# Substitutions in a minibinder against thioredoxin

The target is thioredoxin from Methanomicrobiales.

Target sequence: MAVKVLSFYQDGCMGCLEQESINKEIEADLEIEIEAIDAKEHQEYISRYGLKVTPTTIILCDDQVVEKVEGILLQEEFLELLTKYL

Starting binder sequence: QKKKKKKRLKKRLKRWIKLMKEHRDIFLKYFEEMLKVLSKEEYEKVKSKGEDKDEQYDAFIEILEKYGEDEDSDEFIEKFLKFTDSHSNPIPKN

Backbone model:
Amino acid sequence: MAVKVLSFYQDGCMGCLEQESINKEIEADLEIEIEAIDAKEHQEYISRYGLKVTPTTIILCDDQVVEKVEGILLQEEFLELLTKYL
Amino acid sequence: QKKKKKKRLKKRLKRWIKLMKEHRDIFLKYFEEMLKVLSKEEYEKVKSKGEDKDEQYDAFIEILEKYGEDEDSDEFIEKFLKFTDSHSNPIPKN
């Protein structure tokens, strides 16, 4: 099972700054890479994932969306979601 | 449990303080709204620095740091984080 995590952000987004900090801790704790994507630069992802706000976290398993979290995703909840697929 | 929640709240507040120090220019745009979480006494303490927003901001940070060290700060921290959690950033339509 190939797990991929996408973290969508935009400039000037307070919540995105907090999410970036949380993401660094998750990457270190689980030894995974979270792909940070500027939503404004990726119209194709906005359409594909129905992105409406930042931060938004997408978890993919074998290229399929298994989680979509709009707004801040705190570390404890993030770990709970990820352990379902790792 | 209350100890686990208190630890989480304190961790989150300390993270915000660090971010506010590192990204001052971004957070100054939200500063007047952030001041609304303060008590009247705390608000007046911040405003007593004069009209300089940078000095007011530093005073606000100092207040947050005191709450980060205070054992009985959960109510304030929850109020502050509820404010910050209410800010979603819509993705602009092209």
């Amino acid at each position: 099972m190939a797990v991929k995590v996408l973290s969508f952000y935009q400039d000037g987004c307070m919540g995105c700054l907090e999410q970036e900090s949380i993401n660094k801790e998750i990457e270190a704790d689980l030894e995974i890479e979270i792909e940070a994507i500027d939503a404004k630069e990726h119209q194709e992802y906005i359409s594909r994932y129905g992105l409406k706000v930042t931060p938004t976290t997408i978890i993919l398993c074998d290229d399929q969306v298994v989680e979509k979290v709009e707004g801040i995703l705190l570390q404890e909840e993030f770990l709970e979601l990820l352990t379902k697929y790792l | 449990q209350k100890k686990k929640k208190k630890k989480r709240l304190k961790k989150r507040l300390k993270r915000w303080i660090k971010l506010m120090k590192e990204h001052r220019d971004i957070f100054l745009k939200y500063f007047e709204e952030m001041l609304k979480v303060l008590s009247k006494e705390e608000y007046e303490k911040v405003k007593s620095k004069g009209e300089d927003k940078d000095e007011q901001y530093d005073a606000f940070i100092e207040i947050l740091e005191k709450y980060g060290e205070d054992e009985d700060s959960d109510e304030f921290i929850e109020k502050f984080l509820k404010f910050t959690d209410s800010h979603s950033n819509p993705i602009p339509k092209n």

All structures and effects on binding described here are a model's predictions, plausible but not measured.

## The first helix

The first mutant changes the binder from R to D at position 15, L to A at position 19 and S to I at position 88. It ranks far lower than the starting design. Originally, binder R15 forms salt bridges with target E18 and E25, binder L19 rests against target L17 and E18, and binder S88 touches target V53. The mutant cannot be placed reliably on the target, so its contacts are unknown. An aspartate facing glutamates may be repelled, but the three substitutions cannot be judged separately.

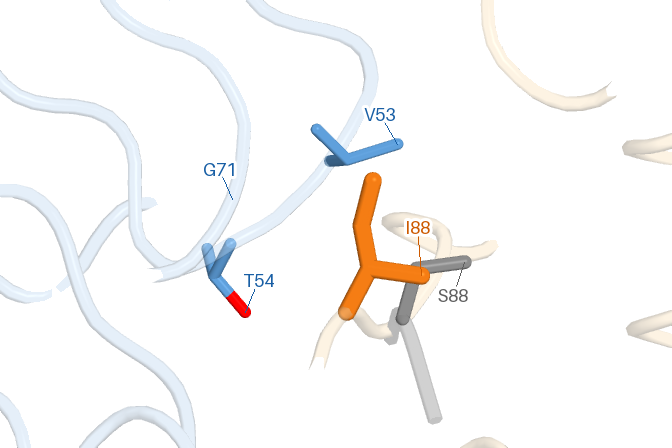
S to I at binder position 88, with the old side chain gray, the new one orange and target V53, T54 and G71 blue. In every panel, a dashed line is a polar contact in that particular model; some don't hold up in repeat predictions, and the text doesn't count them.

Changing R to K at position 12 is predicted to impair binding severely. Binder R12 pairs with target E18 and lies against target L74; with lysine, the model finds no dependable binding arrangement. Both side chains are positive, so arginine's reach or its broad guanidinium group probably matters.

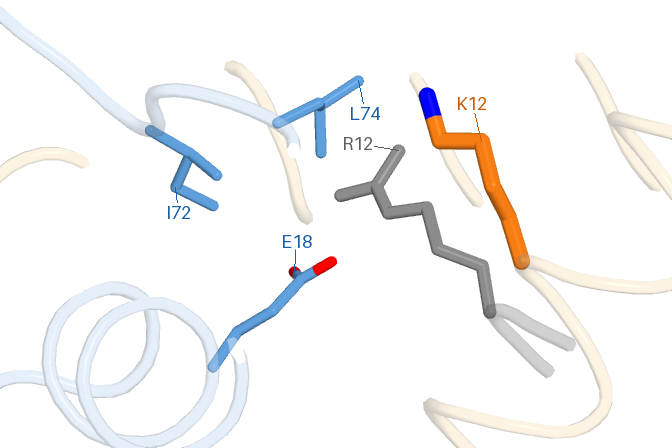
R to K at binder position 12, beside target E18, I72 and L74.

## The C-terminal loop

With N to E at position 89, the design ranks about the same, and the starting design remains the current lead. Either residue hydrogen-bonds through its backbone to target Q10 and T54 and touches target Q10 and C13. Backbone bonds need no particular side chain, which may explain the tolerance.

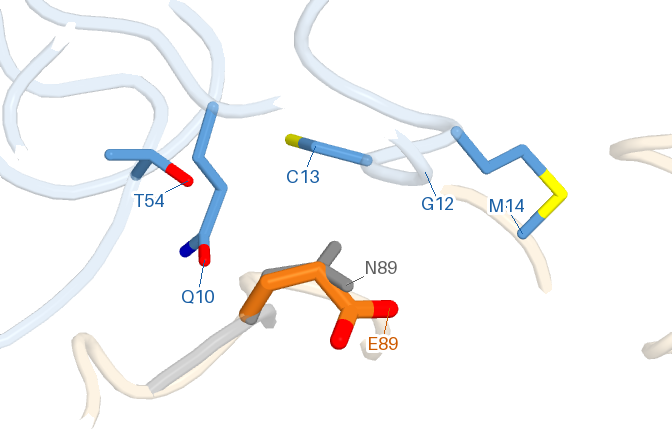
N to E at binder position 89, near target Q10, C13 and T54.

The substitution K to N at position 93 is predicted to strengthen binding greatly, and this mutant becomes the current lead. Binder K93 has no lasting contact with the target, and N93 only grazes target Q43. Elsewhere, binder R15 loses its salt bridge to target E18. These contacts do not explain the gain.

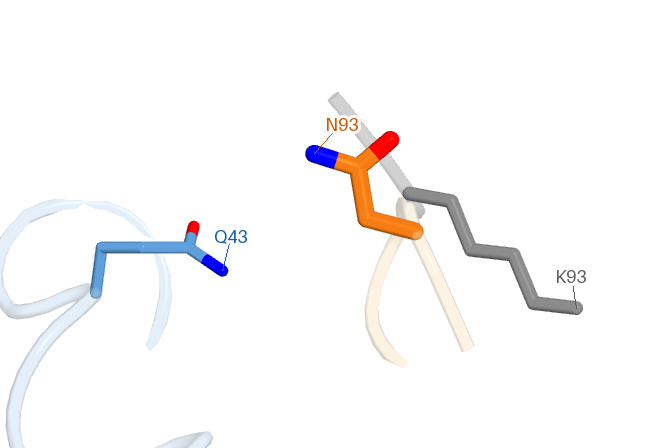
K to N at binder position 93, near target Q43.

## Around target M14, L17 and E18

Combining L to F at position 19 with I to L at position 26 gives a mutant that ranks lower than the current lead. Binder F19 still covers target L17 and E18, while position 26, in the second helix, keeps target G12 but trades target L17 for M14. Some contacts appear elsewhere, but binder K11, R15 and Y30 lose hydrogen bonds to target Q75, S21 and G12, respectively. The altered hydrophobic shapes may shift how both helices sit.

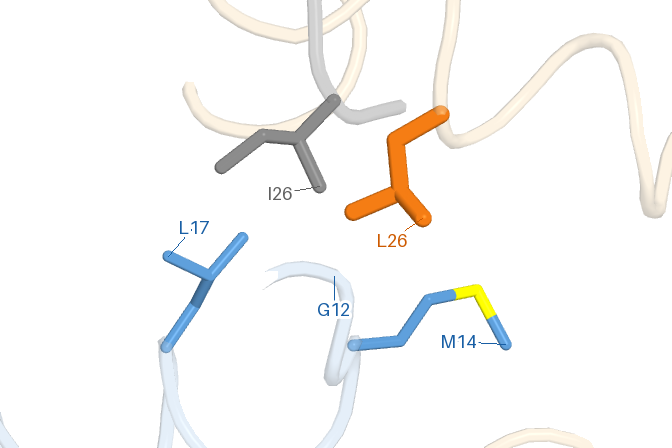
I to L at binder position 26, facing target G12, M14 and L17.

On its own, F to L at position 31 is predicted to be harmful. Neither side chain makes steady contact with the target, so the interface offers no explanation. The smaller residue may support the binder's own fold less well.

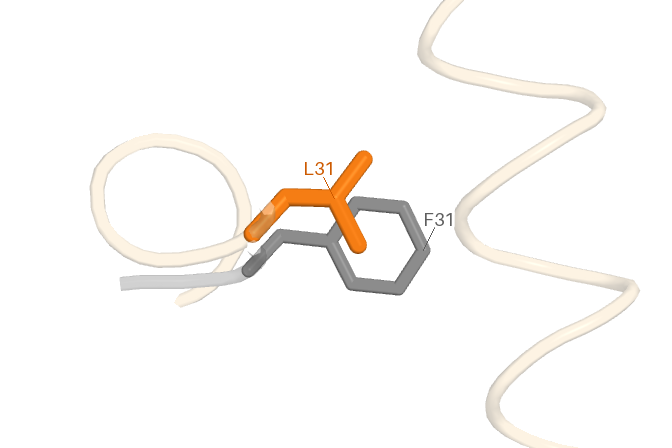
F to L at binder position 31, with no target residue close enough to draw.

The next mutant carries R to L at position 8, W to L at position 16 and N to Y at position 89. It ranks higher, and all three substitutions are kept. Binder L8 still touches target E76, though without arginine's salt bridge. Binder L16 stays against target E18 but gives up tryptophan's hydrogen bond to it and its contact with target M14.

In the loop, binder Y89 retains the backbone bonds, adds packing against target M14, G15 and T54, and hydrogen-bonds to the backbone of target G15. The ring's broader contact may outweigh the lost polar interactions, although this mutant cannot assign the credit.

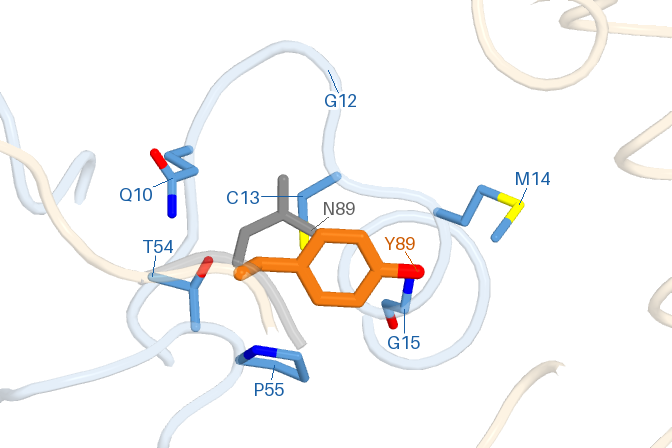
N to Y at binder position 89, among target Q10, C13, M14, G15 and T54.

Together, I to V at position 26 and T to V at position 84 are predicted to improve binding, and both pass into the current lead. Binder V26 touches target M14 as well as G12 and L17, while V84, in the binder's fifth helix, just brushes target E18. Binder L19 and H87 gain contact with target S21 and M14, respectively, and binder Y89 loses its contacts with target G15. A closer fit around target M14 is a plausible reason, and either substitution could contribute.

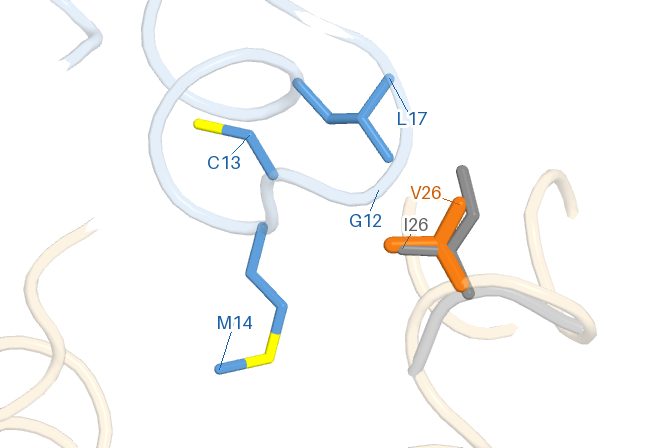
I to V at binder position 26, beside target G12, C13, M14 and L17.

## The helix at target S21 and E25, and the loop at target Q10

A mutant with L to M at position 8, R to Y at position 15 and L to F at position 16 ranks far lower. In the current lead, binder R15 forms a salt bridge with target E25, hydrogen-bonds to target S21 and Q75, and lies against target I22. Neither Y15 nor M8 of the binder holds a steady contact, and its F16 only skims target M14 and E18. The first helix appears to lose much of its grip.

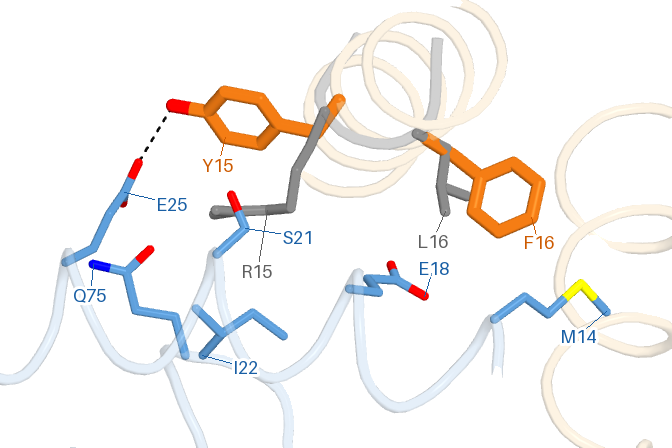
R to Y at binder position 15 and L to F at position 16, with target M14, E18, S21, E25 and Q75.

Pairing H to M at position 23 with P to W at position 92 is predicted to weaken binding greatly. Binder M23 keeps histidine's contact with target L17, but binder W92 lies against target I46, whereas proline meets target K40. Farther away, binder K11 loses its salt bridge to target E25, and binder R15 its hydrogen bonds to target S21. The bulky tryptophan may displace the binder, though methionine could share the blame.

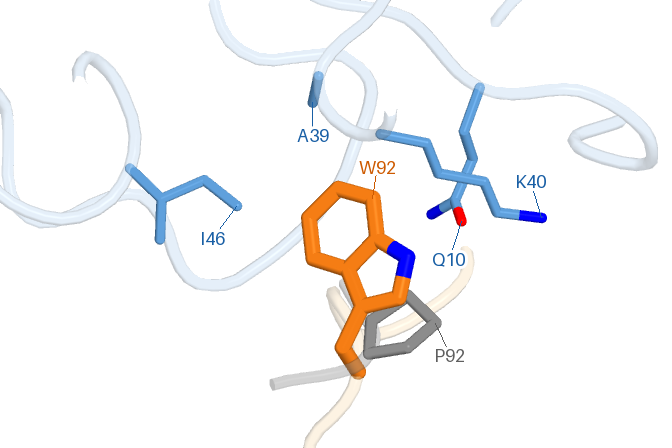
P to W at binder position 92, near target A39, K40 and I46.

With R to E at position 15 and P to V at position 90, the design ranks far lower. Binder V90 preserves the backbone bond to target Q10. Binder E15 still hydrogen-bonds to target S21 but loses target I22, E25 and Q75, and binder D85 now lies near the like-charged target E18. Reversing a charge opposite this acidic surface is the likelier cause, although removing proline may also loosen the loop.

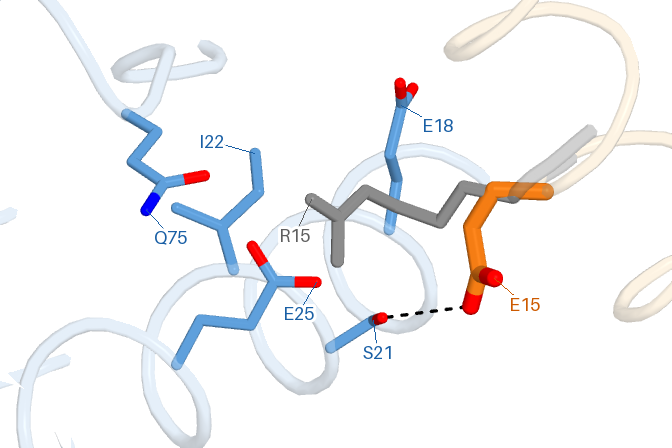
R to E at binder position 15, facing target E18, S21, I22, E25 and Q75.

The single substitution H to F at position 87 is predicted to be harmless but brings no clear gain, so it is not kept. Both rings rest on target M14, suggesting that either can supply this contact. Binder Y89 regains its contacts with target G15 without evident benefit.

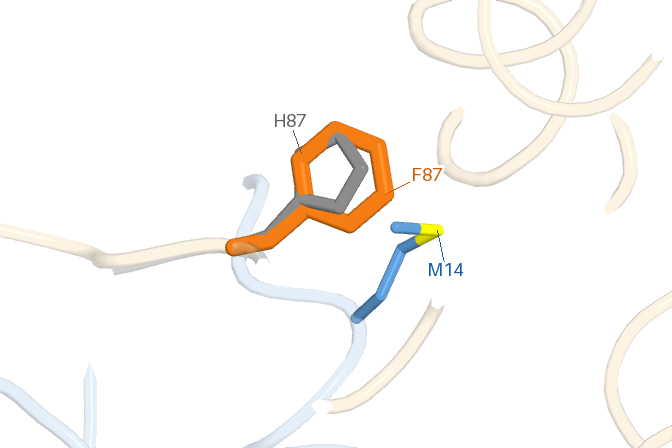
H to F at binder position 87, beside target M14.

Introducing L to K at position 8, L to N at position 16 and Y to H at position 89 is predicted to be very harmful. Binder K8 gains a salt bridge to target E76, and binder N16 a hydrogen bond to target E18. However, binder H89 no longer packs against target M14 and T54, and binder R15 turns to target E18, abandoning its hydrogen bonds to target S21 and Q75. New polar bonds must compete with water and may not repay these losses.

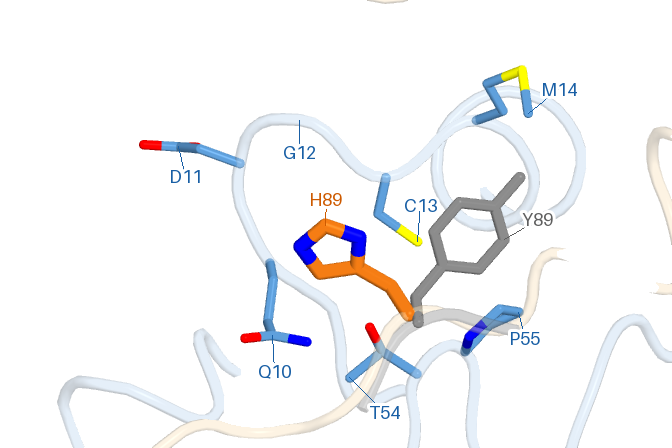
Y to H at binder position 89, among target Q10, C13, M14 and T54.

Another mutant combines L to F at position 8, R to K at position 15 and V to A at position 84, and it ranks far lower. Binder F8 and A84 make no lasting contact. Binder K15 keeps the salt bridge to target E25 but none of arginine's other contacts, while binder K11 loses target E25 and Q75. As at position 12, positive charge alone seems insufficient, though here the accompanying substitutions cloud the comparison.

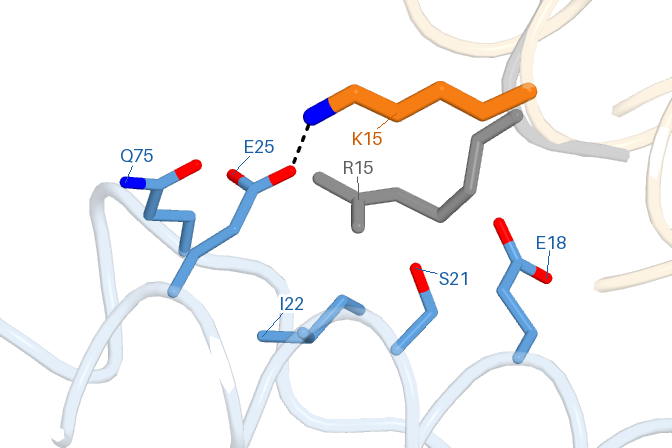
R to K at binder position 15, opposite target S21, I22, E25 and Q75.

## The contacts near target G12 and M14

Changing R to V at position 15 and V to I at position 26 is predicted to weaken binding. The short binder V15 scarcely reaches target S21, and the restored binder I26 keeps target G12 and L17 but loses M14. Either loss could account for the decline.

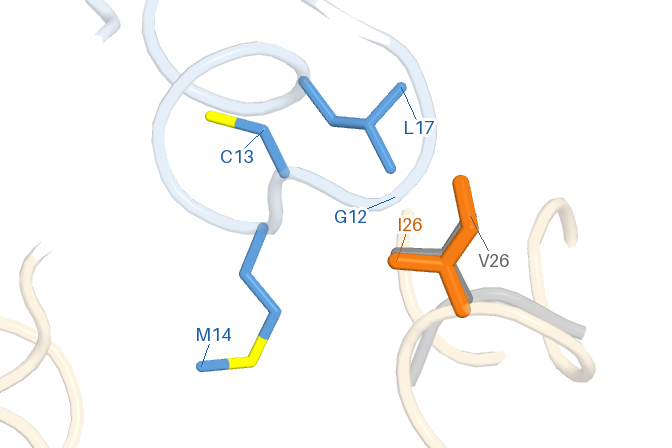
V to I at binder position 26, near target G12, M14 and L17.

With only Y to K at position 89, the mutant ranks lower. Lysine keeps the backbone bonds and adds a hydrogen bond to the backbone of target D11, but lacks tyrosine's packing against target M14 and T54. Binder R15 also loses target I22 and Q75. This isolated substitution supports the inference that the tyrosine ring helps seat the binder.

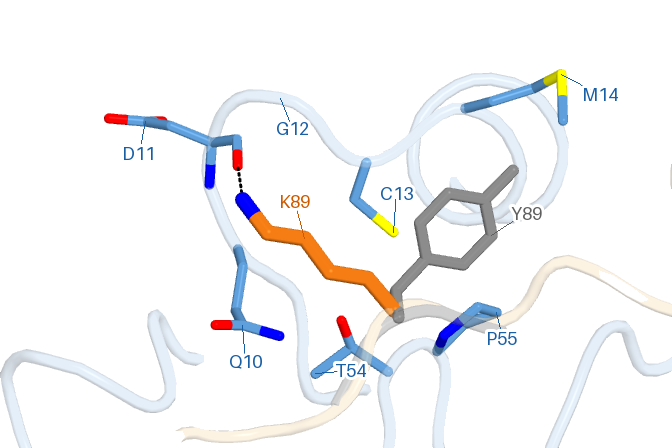
Y to K at binder position 89, with target Q10, D11, M14 and T54.

## The whole interface

The best design overall is the current lead, which ranks far higher than the start and has a confidently predicted interface. It carries R to L at position 8, W to L at position 16, I to V at position 26, T to V at position 84, N to Y at position 89 and K to N at position 93.

Final binder sequence: QKKKKKKLLKKRLKRLIKLMKEHRDVFLKYFEEMLKVLSKEEYEKVKSKGEDKDEQYDAFIEILEKYGEDEDSDEFIEKFLKFVDSHSYPIPNN

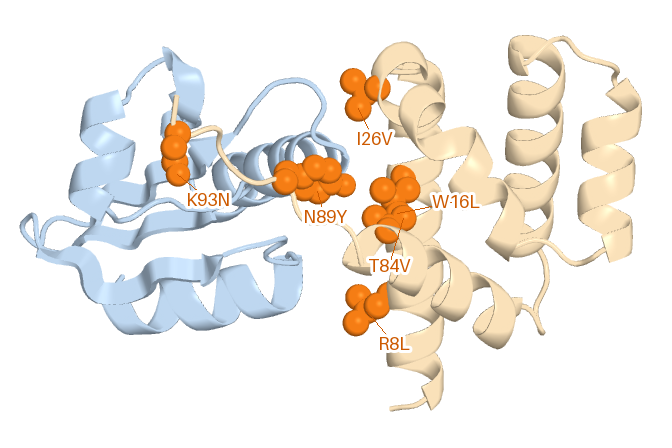
The final complex, with the target pale blue, the binder pale orange and side chains that differ from the start as orange spheres.

Opposite the target's acidic E18 and E25, the predictions favor a basic helix bearing K11, R12 and R15, with R15 also hydrogen-bonding to target S21 and Q75. Around target M14, L17 and E18, they favor aliphatic side chains at binder positions 16, 19 and 26, alongside the rings of binder H23, F27, Y30 and H87, with phenylalanine tolerated at 87.

In the favored loop, binder Y89, P90 and I91 make backbone hydrogen bonds to target Q10, T54 and K52. The tyrosine covers target M14 and T54, and binder I91, never varied, nestles among target A39, I46, L51 and V53. Binder N93 and F31 are also preferred, for reasons their contacts do not reveal.

The predictions disfavor lysine at binder positions 12 and 89. They also argue against replacing binder R15, P90 or P92, although that evidence comes only from combined substitutions.